The starting design is a nanobody that sits against the strands of its target, a barstar domain-containing protein from Bacteroidota, mainly through CDR2.

Target: MWSDSLYYLNIFHDEELSVHHNTTELIDFLKTIPELKQTGNFTFSNSSQFSIAIDLILLYTRHLNSWNDNDTDQSKTNLIAIVCTKDNLENFERLKRIFIKIAAFVNWKLEDEHTDDGIENYIIWSPG

Starting nanobody: EVQLVESGGGLVQAGGSLRLSCVASGISSLGASTAWYRQPPGNERDWVATIFRDLTLYADSVKGRFTVSRDNAKNTLYLQMNSLEPEDTATYYCWDASHQIWGQGTLVTVSS

Folding the sequences together gives this model.
Amino acid sequence: MWSDSLYYLNIFHDEELSVHHNTTELIDFLKTIPELKQTGNFTFSNSSQFSIAIDLILLYTRHLNSWNDNDTDQSKTNLIAIVCTKDNLENFERLKRIFIKIAAFVNWKLEDEHTDDGIENYIIWSPG
Amino acid sequence: EVQLVESGGGLVQAGGSLRLSCVASGISSLGASTAWYRQPPGNERDWVATIFRDLTLYADSVKGRFTVSRDNAKNTLYLQMNSLEPEDTATYYCWDASHQIWGQGTLVTVSS
């Protein structure tokens, strides 16, 4: 169920989740992003330097939803799931720049599960 | 004003159970990313459990003993704590990552 106050975003290669990236390399890359801070083994949140709320989790799963404890893996990641706060257009552009950087690093697409206009599974950005 | 208020803490014997509640006010619903943390006396705040969208995650130290859940109709996050140990003694806080707010905490003391 989507909230009117939150974006629900995903970064993945294809809907079959058939392509993975090394989790350790991805974590190392995420640590270089000043707007993010690691909060758990597979989780990141916004750092104190960034006022827009972000929660991000690294998953290795067969499904774009309906996840459980077994859907994390120390070596393989095929889905990056994101929740962040809706505010204004300027702040959404700031969020997009962060997430496109991540999507470009793994060479995967960035998806909005449900846009403000009611479009489901909208691709915000994809590699060339 | 947005506030989170924890309740349900208290003194309990080792092996016992407690259910903590965290009620949100000033917002229409808890965010999709909410968590429980705890701060043992004299120590840093440690992560306990998270609900992220439709996923629940637990710290290794509480897996199988604690269950996090939420009731959207009541705007409430719960932590069911079973098989409590003295090491679980702490002030427990709820956290709504989506709104960037902490609760005030509820003290749990587990006596041997």
């Amino acid at each position: 169920m989507w909230s009117d106050s939150l974006y629900y975003l995903n970064i993945f290669h294809d809907e079959e989740l058939s392509v993975h990236h090394n989790t350790t390399e991805l974590i190392d890359f995420l640590k270089t992003i000043p707007e993010l801070k690691q909060t758990g083994n597979f989780t990141f949140s916004n750092s104190s330097q960034f006022s827009i709320a972000i929660d991000l989790i690294l998953l290795y799963t067969r499904h774009l939803n309906s996840w459980n404890d077994n859907d994390t893996d120390q070596s393989k990641t095929n889905l990056i799931a994101i929740v962040c706060t809706k505010d204004n257009l300027e702040n959404f552009e700031r969020l997009k720049r962060i997430f496109i950087k991540i999507a470009a690093f793994v060479n995967w697409k960035l998806e909005d599960e449900h846009t403000d206009d009611g479009i489901e599974n909208y691709i915000i950005w994809s590699p060339g | 004003e947005v506030q989170l208020v924890e309740s349900g803490g208290g003194l309990v014997q080792a092996g016992g159970s407690l259910r903590l509640s965290c009620v949100a006010s000033g917002i229409s619903s808890l965010g999709a990313s909410t968590a429980w943390y705890r701060q043992p006396p004299g120590n840093e705040r440690d992560w306990v459990a998270t609900i992220f969208r439709d996923l629940t995650l637990y710290a290794d130290s509480v897996k199988g003993r604690f269950t996090v859940s939420r009731d959207n109709a009541k705007n409430t996050l719960y932590l069911q704590m079973n098989s409590l140990e003295p090491e679980d003694t702490a002030t427990y806080y709820c956290w709504d990552a989506s709104h960037q707010i902490w609760g005030q905490g509820t003290l749990v003391t587990v006596s041997s």

Numbering is sequential along each chain, not an antibody scheme. The binder's Phe52 lies among the target's Asp55, Ile57, Trp67, Ala81, Ile82 and Val83. Beside it, binder Arg53 rests against Tyr8, Trp67 and Val83 and forms a salt bridge with Glu113. CDR1 touches Val83 and Asp55, while CDR3 hydrogen-bonds to Asn46. All structures, and all judgments of whether an edit helps, harms or preserves binding, are computed rather than measured.

In the first round, the predicted effect of S98A is that binding gets neither stronger nor weaker. Ser98 in CDR3 only grazes the target's Ala53 and Thr85, and alanine leans on Leu6 instead. The edit is not kept.

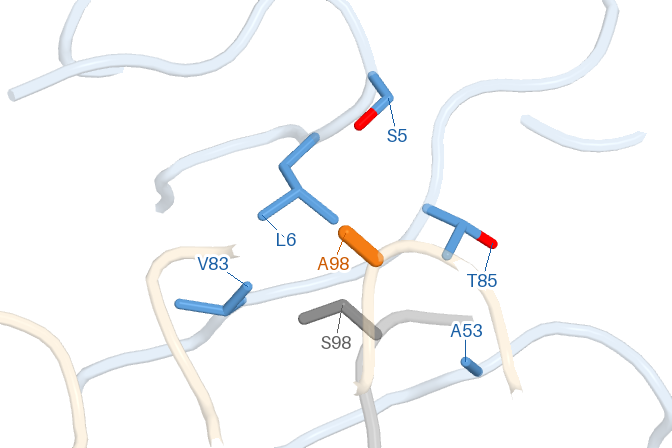
S98A with target Leu6, Ala53 and Thr85; close-ups show the old side chain in gray, the new in orange and target residues in blue. In every panel, a dashed line is a polar contact in that particular model; some don't hold up in repeat predictions, and the text doesn't count them.

With F52T, the interface is predicted to be worse than that of the parent sequence. The variant has no reliable placement on the target. Threonine is small and partly polar, and probably cannot fill the largely hydrophobic space the ring occupies between the target's Ile57, Trp67 and Val83.

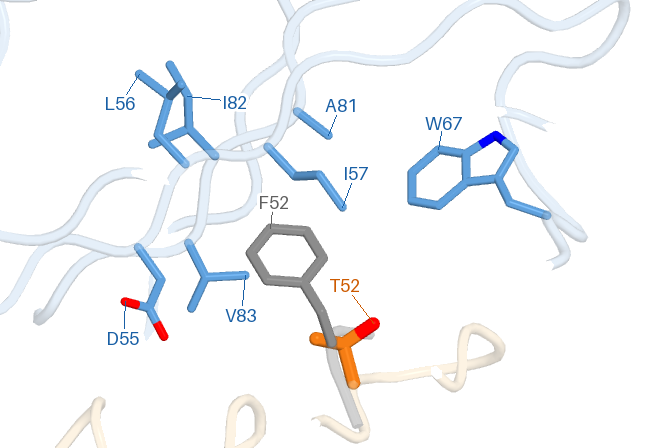
F52T, laid onto the parent's pose, with target Ile57, Trp67 and Val83.

The computed outcome of A97L is a large gain in binding. Ala97 in CDR3 just brushes the target's Ala53 and Asp55, whereas leucine settles against both and reaches Ile54, Val83, Cys84 and Thr85, apparently filling a gap over the strands. Elsewhere, binder Trp47 meets Gly40, and binder Thr56 and Asp60 hydrogen-bond to Asp69 and Asn41 respectively, although Ala32 loses target Val83. This becomes the parent sequence.

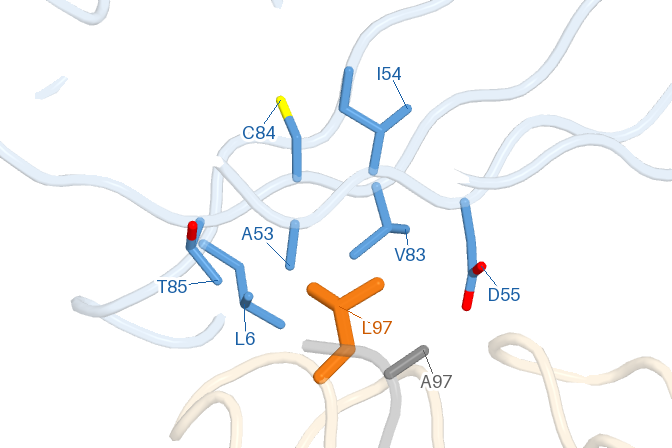
A97L with target Ala53, Ile54, Asp55, Val83, Cys84 and Thr85.

Carrying R53Y/L55S, the modelled complex appears much less stable than the parent. No dependable pose emerges. The edits remove Arg53's salt bridge to target Glu113 and the leucine that covers target Ile57, Trp67 and Asn68, and their effects cannot be separated here.

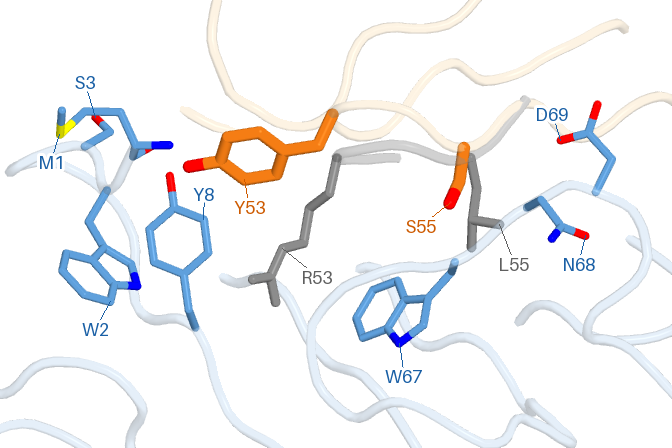
R53Y/L55S, laid onto the parent's pose, with target Tyr8, Trp67 and Asn68.

The expected effect of F52L/Q100F is that binding gets much weaker. Again the placement is uncertain. Leucine lacks Phe52's broad, flat face, and phenylalanine cannot make Gln100's hydrogen bond to the backbone of target Ala53. Either could be responsible.

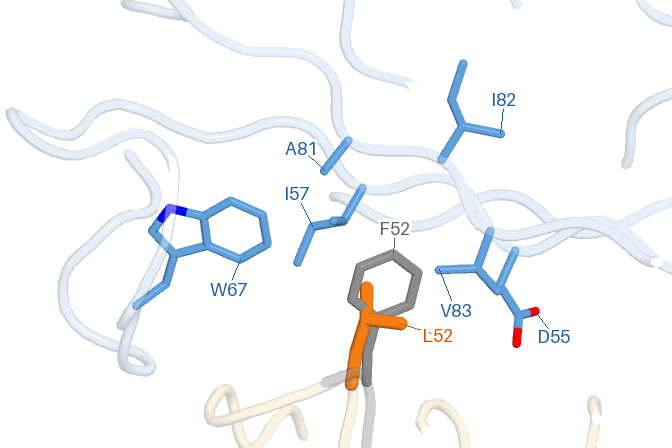
F52L with target Asp55, Ile57, Trp67 and Val83.

For Q100R, the predicted interface is far worse than the parent's. Gln100 in CDR3 lies against the target's Ala53 and Thr85, bonding to the former's backbone. With the longer, charged arginine there is no trustworthy pose from which to read a cause.

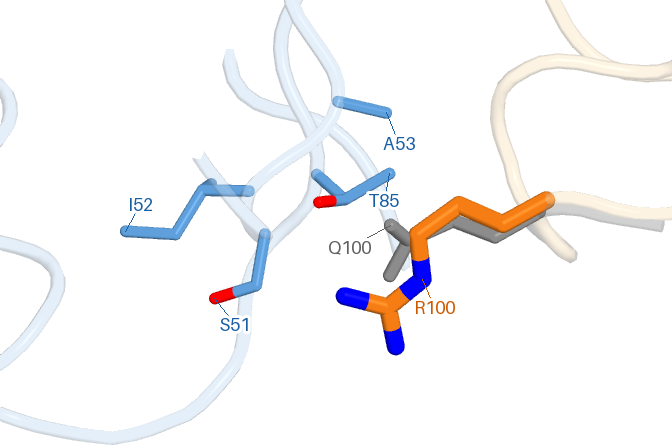
Q100R with target Ser51, Ile52, Ala53 and Thr85.

The expected outcome of R53Y/S98R is a loss of binding. Tyr53 keeps arginine's contacts with the target's Tyr8, Trp67 and Val83, but offers Glu113 a hydrogen bond in place of a salt bridge. Arg98 stays on target Leu6 and adds hydrogen bonds to Ser3 and Ser5. The lost charge pairing may matter, as may the bulk at 98, but neither edit is isolated.

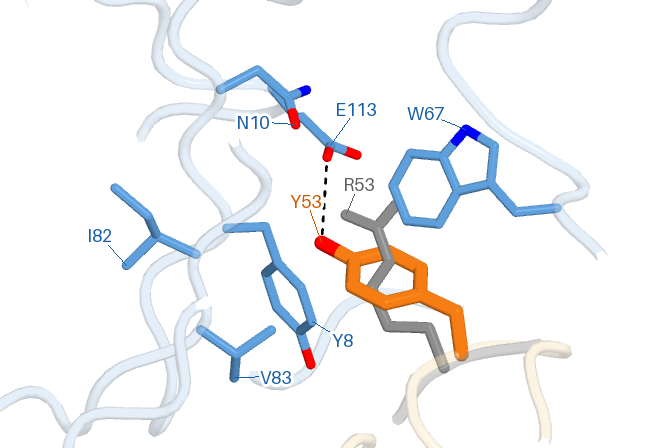
R53Y with target Tyr8, Trp67, Val83 and Glu113.

With A32P, the complex is predicted to be much more stable than the parent. Ala32 in CDR1 touches only the target's Tyr8, while proline spans Tyr8 and Leu6. Its nonpolar ring suits these strand residues and may also stiffen the loop. The edit joins the parent sequence.

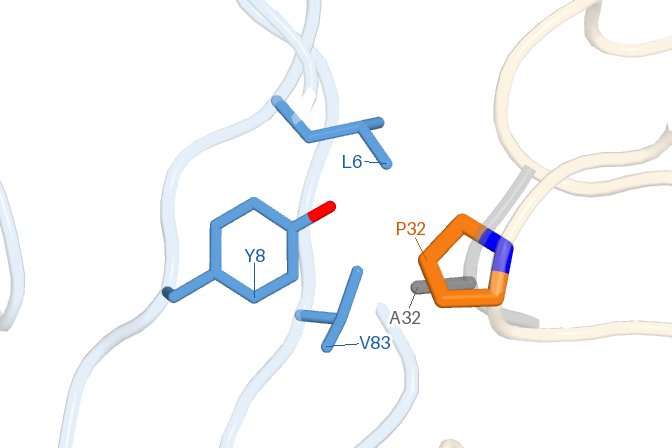
A32P with target Leu6, Tyr8 and Val83.

Tried on this new parent, S98A is expected to strengthen binding. Serine and alanine both contact target Leu6, while binder Leu55 loses Asn68 and Thr56 loses its hydrogen bonds to Asp69, so contacts alone do not explain the gain. Perhaps shedding a hydroxyl beside Leu6 pays off only with Leu97 and Pro32 in place, since the same edit was neutral earlier. It is carried forward.

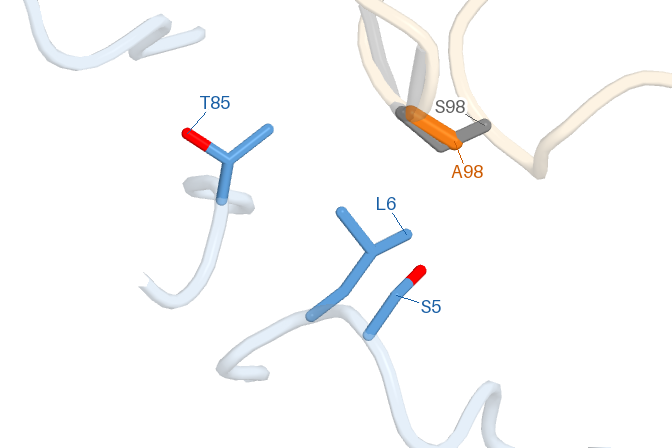
S98A with target Ser5, Leu6 and Thr85.

When Q100R returns, the computed interface is far worse than that of the parent sequence. Arginine stays against the target's Thr85 and hydrogen-bonds to it and to the Lys86 backbone, but gives up glutamine's contact with Ala53. Extra hydrogen bonds need not mean a better interface.

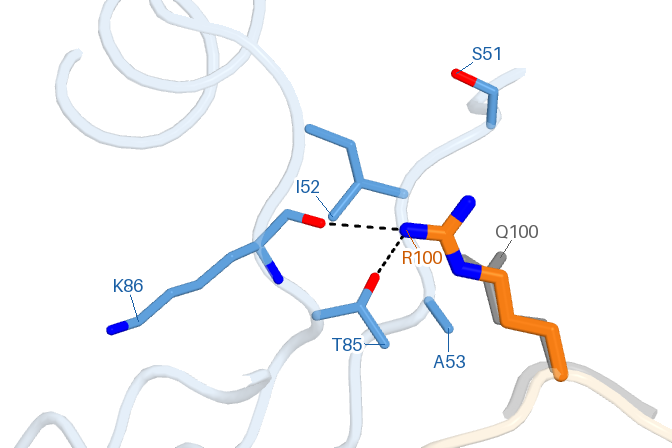
Q100R with target Ala53, Thr85 and Lys86.

The predicted outcome of S28T/Q100R is a large loss of binding. Position 28 in CDR1 has no lasting target contact as either residue, and Arg100 sits as in the previous round. Binder Leu55 picks up target Ile57 and Asn68, and binder Thr56 regains a bond to Asp69, but the result resembles Q100R alone.

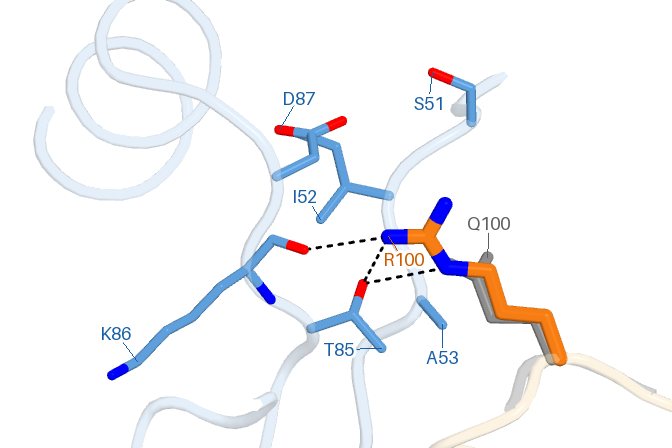
Q100R with target Ala53, Thr85, Lys86 and Asp87.

Carrying P32F/Q100S, the complex appears far less stable in the prediction. Phe32 keeps target Tyr8 but leaves Leu6 for Met1 and Trp2, and the short Ser100 hardly reaches Ala53 and Thr85. Binder Leu97 gains Thr85, and Leu55 trades Leu59 for Asn68. Both edits give up parent contacts, so neither can be singled out.

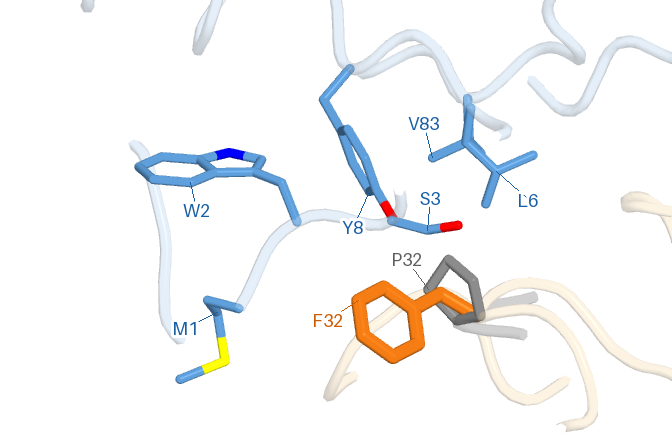
P32F with target Met1, Trp2, Leu6 and Tyr8.

The effect of L97K is that predicted binding gets much weaker. Leucine nestles against the target's Ala53, Ile54, Asp55 and Cys84, whereas the lysine variant finds no convincing pose. Despite the nearby aspartate, this spot seems to want nonpolar bulk, perhaps because a charge is costly to bury there.

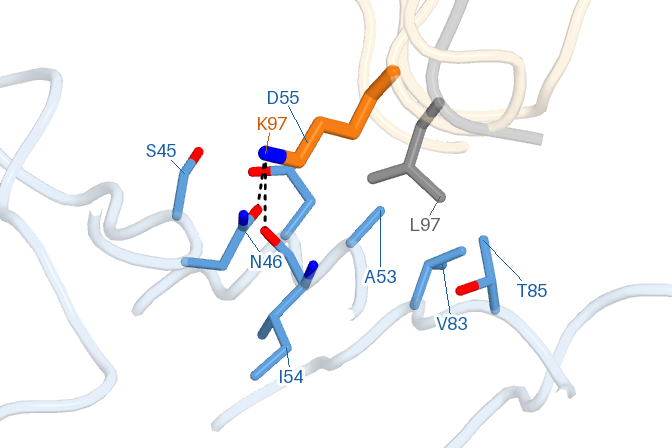
L97K with target Ala53, Ile54, Asp55 and Val83.

For S33A, the modelled interface is worse than the parent's. Ser33 in CDR1 hydrogen-bonds to the target's Asp55, and alanine merely skims Asp55 and Val83. Binder Leu55 also shifts from Leu59 to Asn68. The hydroxyl probably matters as a polar partner for a carboxylate that the binder's Phe52 and Leu97 cover.

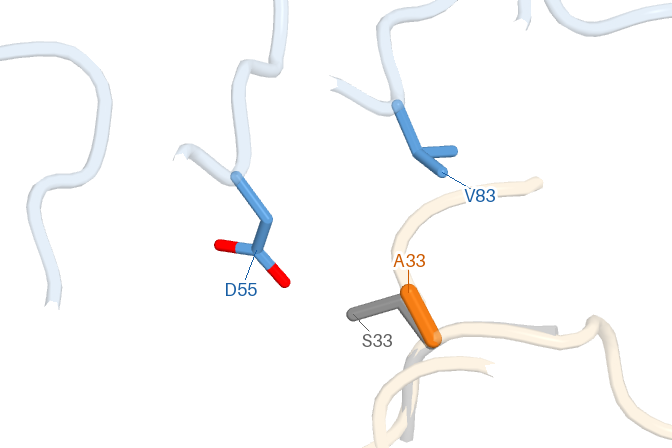
S33A with target Asp55 and Val83.

The computed outcome of S28T alone is no real change in binding. Neither side chain holds a contact with the target, so the added methyl has little to act on. The parent sequence stays.

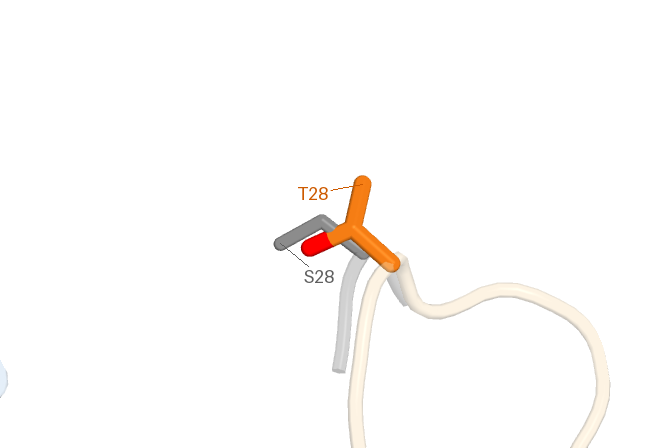
S28T, with no target residue close enough to be drawn.

With D54G/Q100R, the complex is predicted to be more stable than the parent, and both edits are kept. Asp54 in CDR2 only skirts the target's Ser66, Trp67 and Asn68, glycine makes no persistent contact, and binder Leu55 loses Leu59. Arg100 now touches both Ala53 and Thr85, as glutamine did. Since Q100R alone fares far worse on this same parent, D54G makes the difference when arginine is present, though it is never tried by itself. Glycine may let CDR2 relax, but the contacts do not show why the pair works.

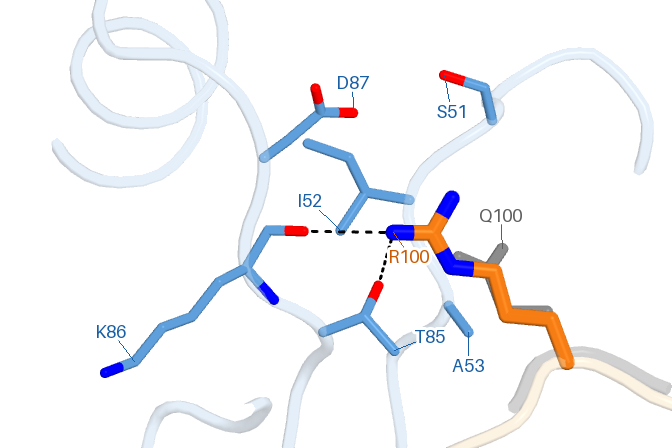
Q100R with target Ala53, Thr85, Lys86 and Asp87.

The best design overall carries A32P/D54G/A97L/S98A/Q100R. It is predicted to bind far better than the start, with a confidently modelled interface.

Final nanobody: EVQLVESGGGLVQAGGSLRLSCVASGISSLGPSTAWYRQPPGNERDWVATIFRGLTLYADSVKGRFTVSRDNAKNTLYLQMNSLEPEDTATYYCWDLAHRIWGQGTLVTVSS

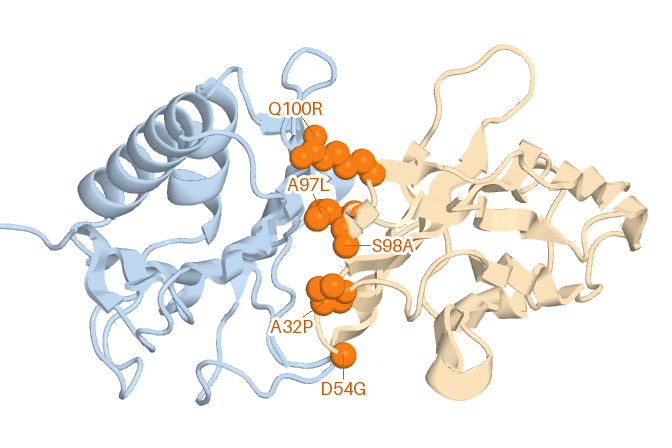
The final complex, target in pale blue and binder in pale orange, with side chains that differ from the start as orange spheres.

Against this target, the predictions favor nonpolar cover for the strands: an aromatic ring at binder position 52 among Ile57, Trp67 and Val83, leucine at 97 over Ala53, Ile54 and Cys84, and proline at 32 on Leu6 and Tyr8, with alanine at 98 alongside. They also favor a hydroxyl at 33 for target Asp55. Arg53, paired with target Glu113, and Leu55 are worth retaining, though they were only changed alongside other edits. The designs predicted to do best avoid a small polar residue at 52, lysine at 97, and arginine at 100 unless glycine at 54 accompanies it.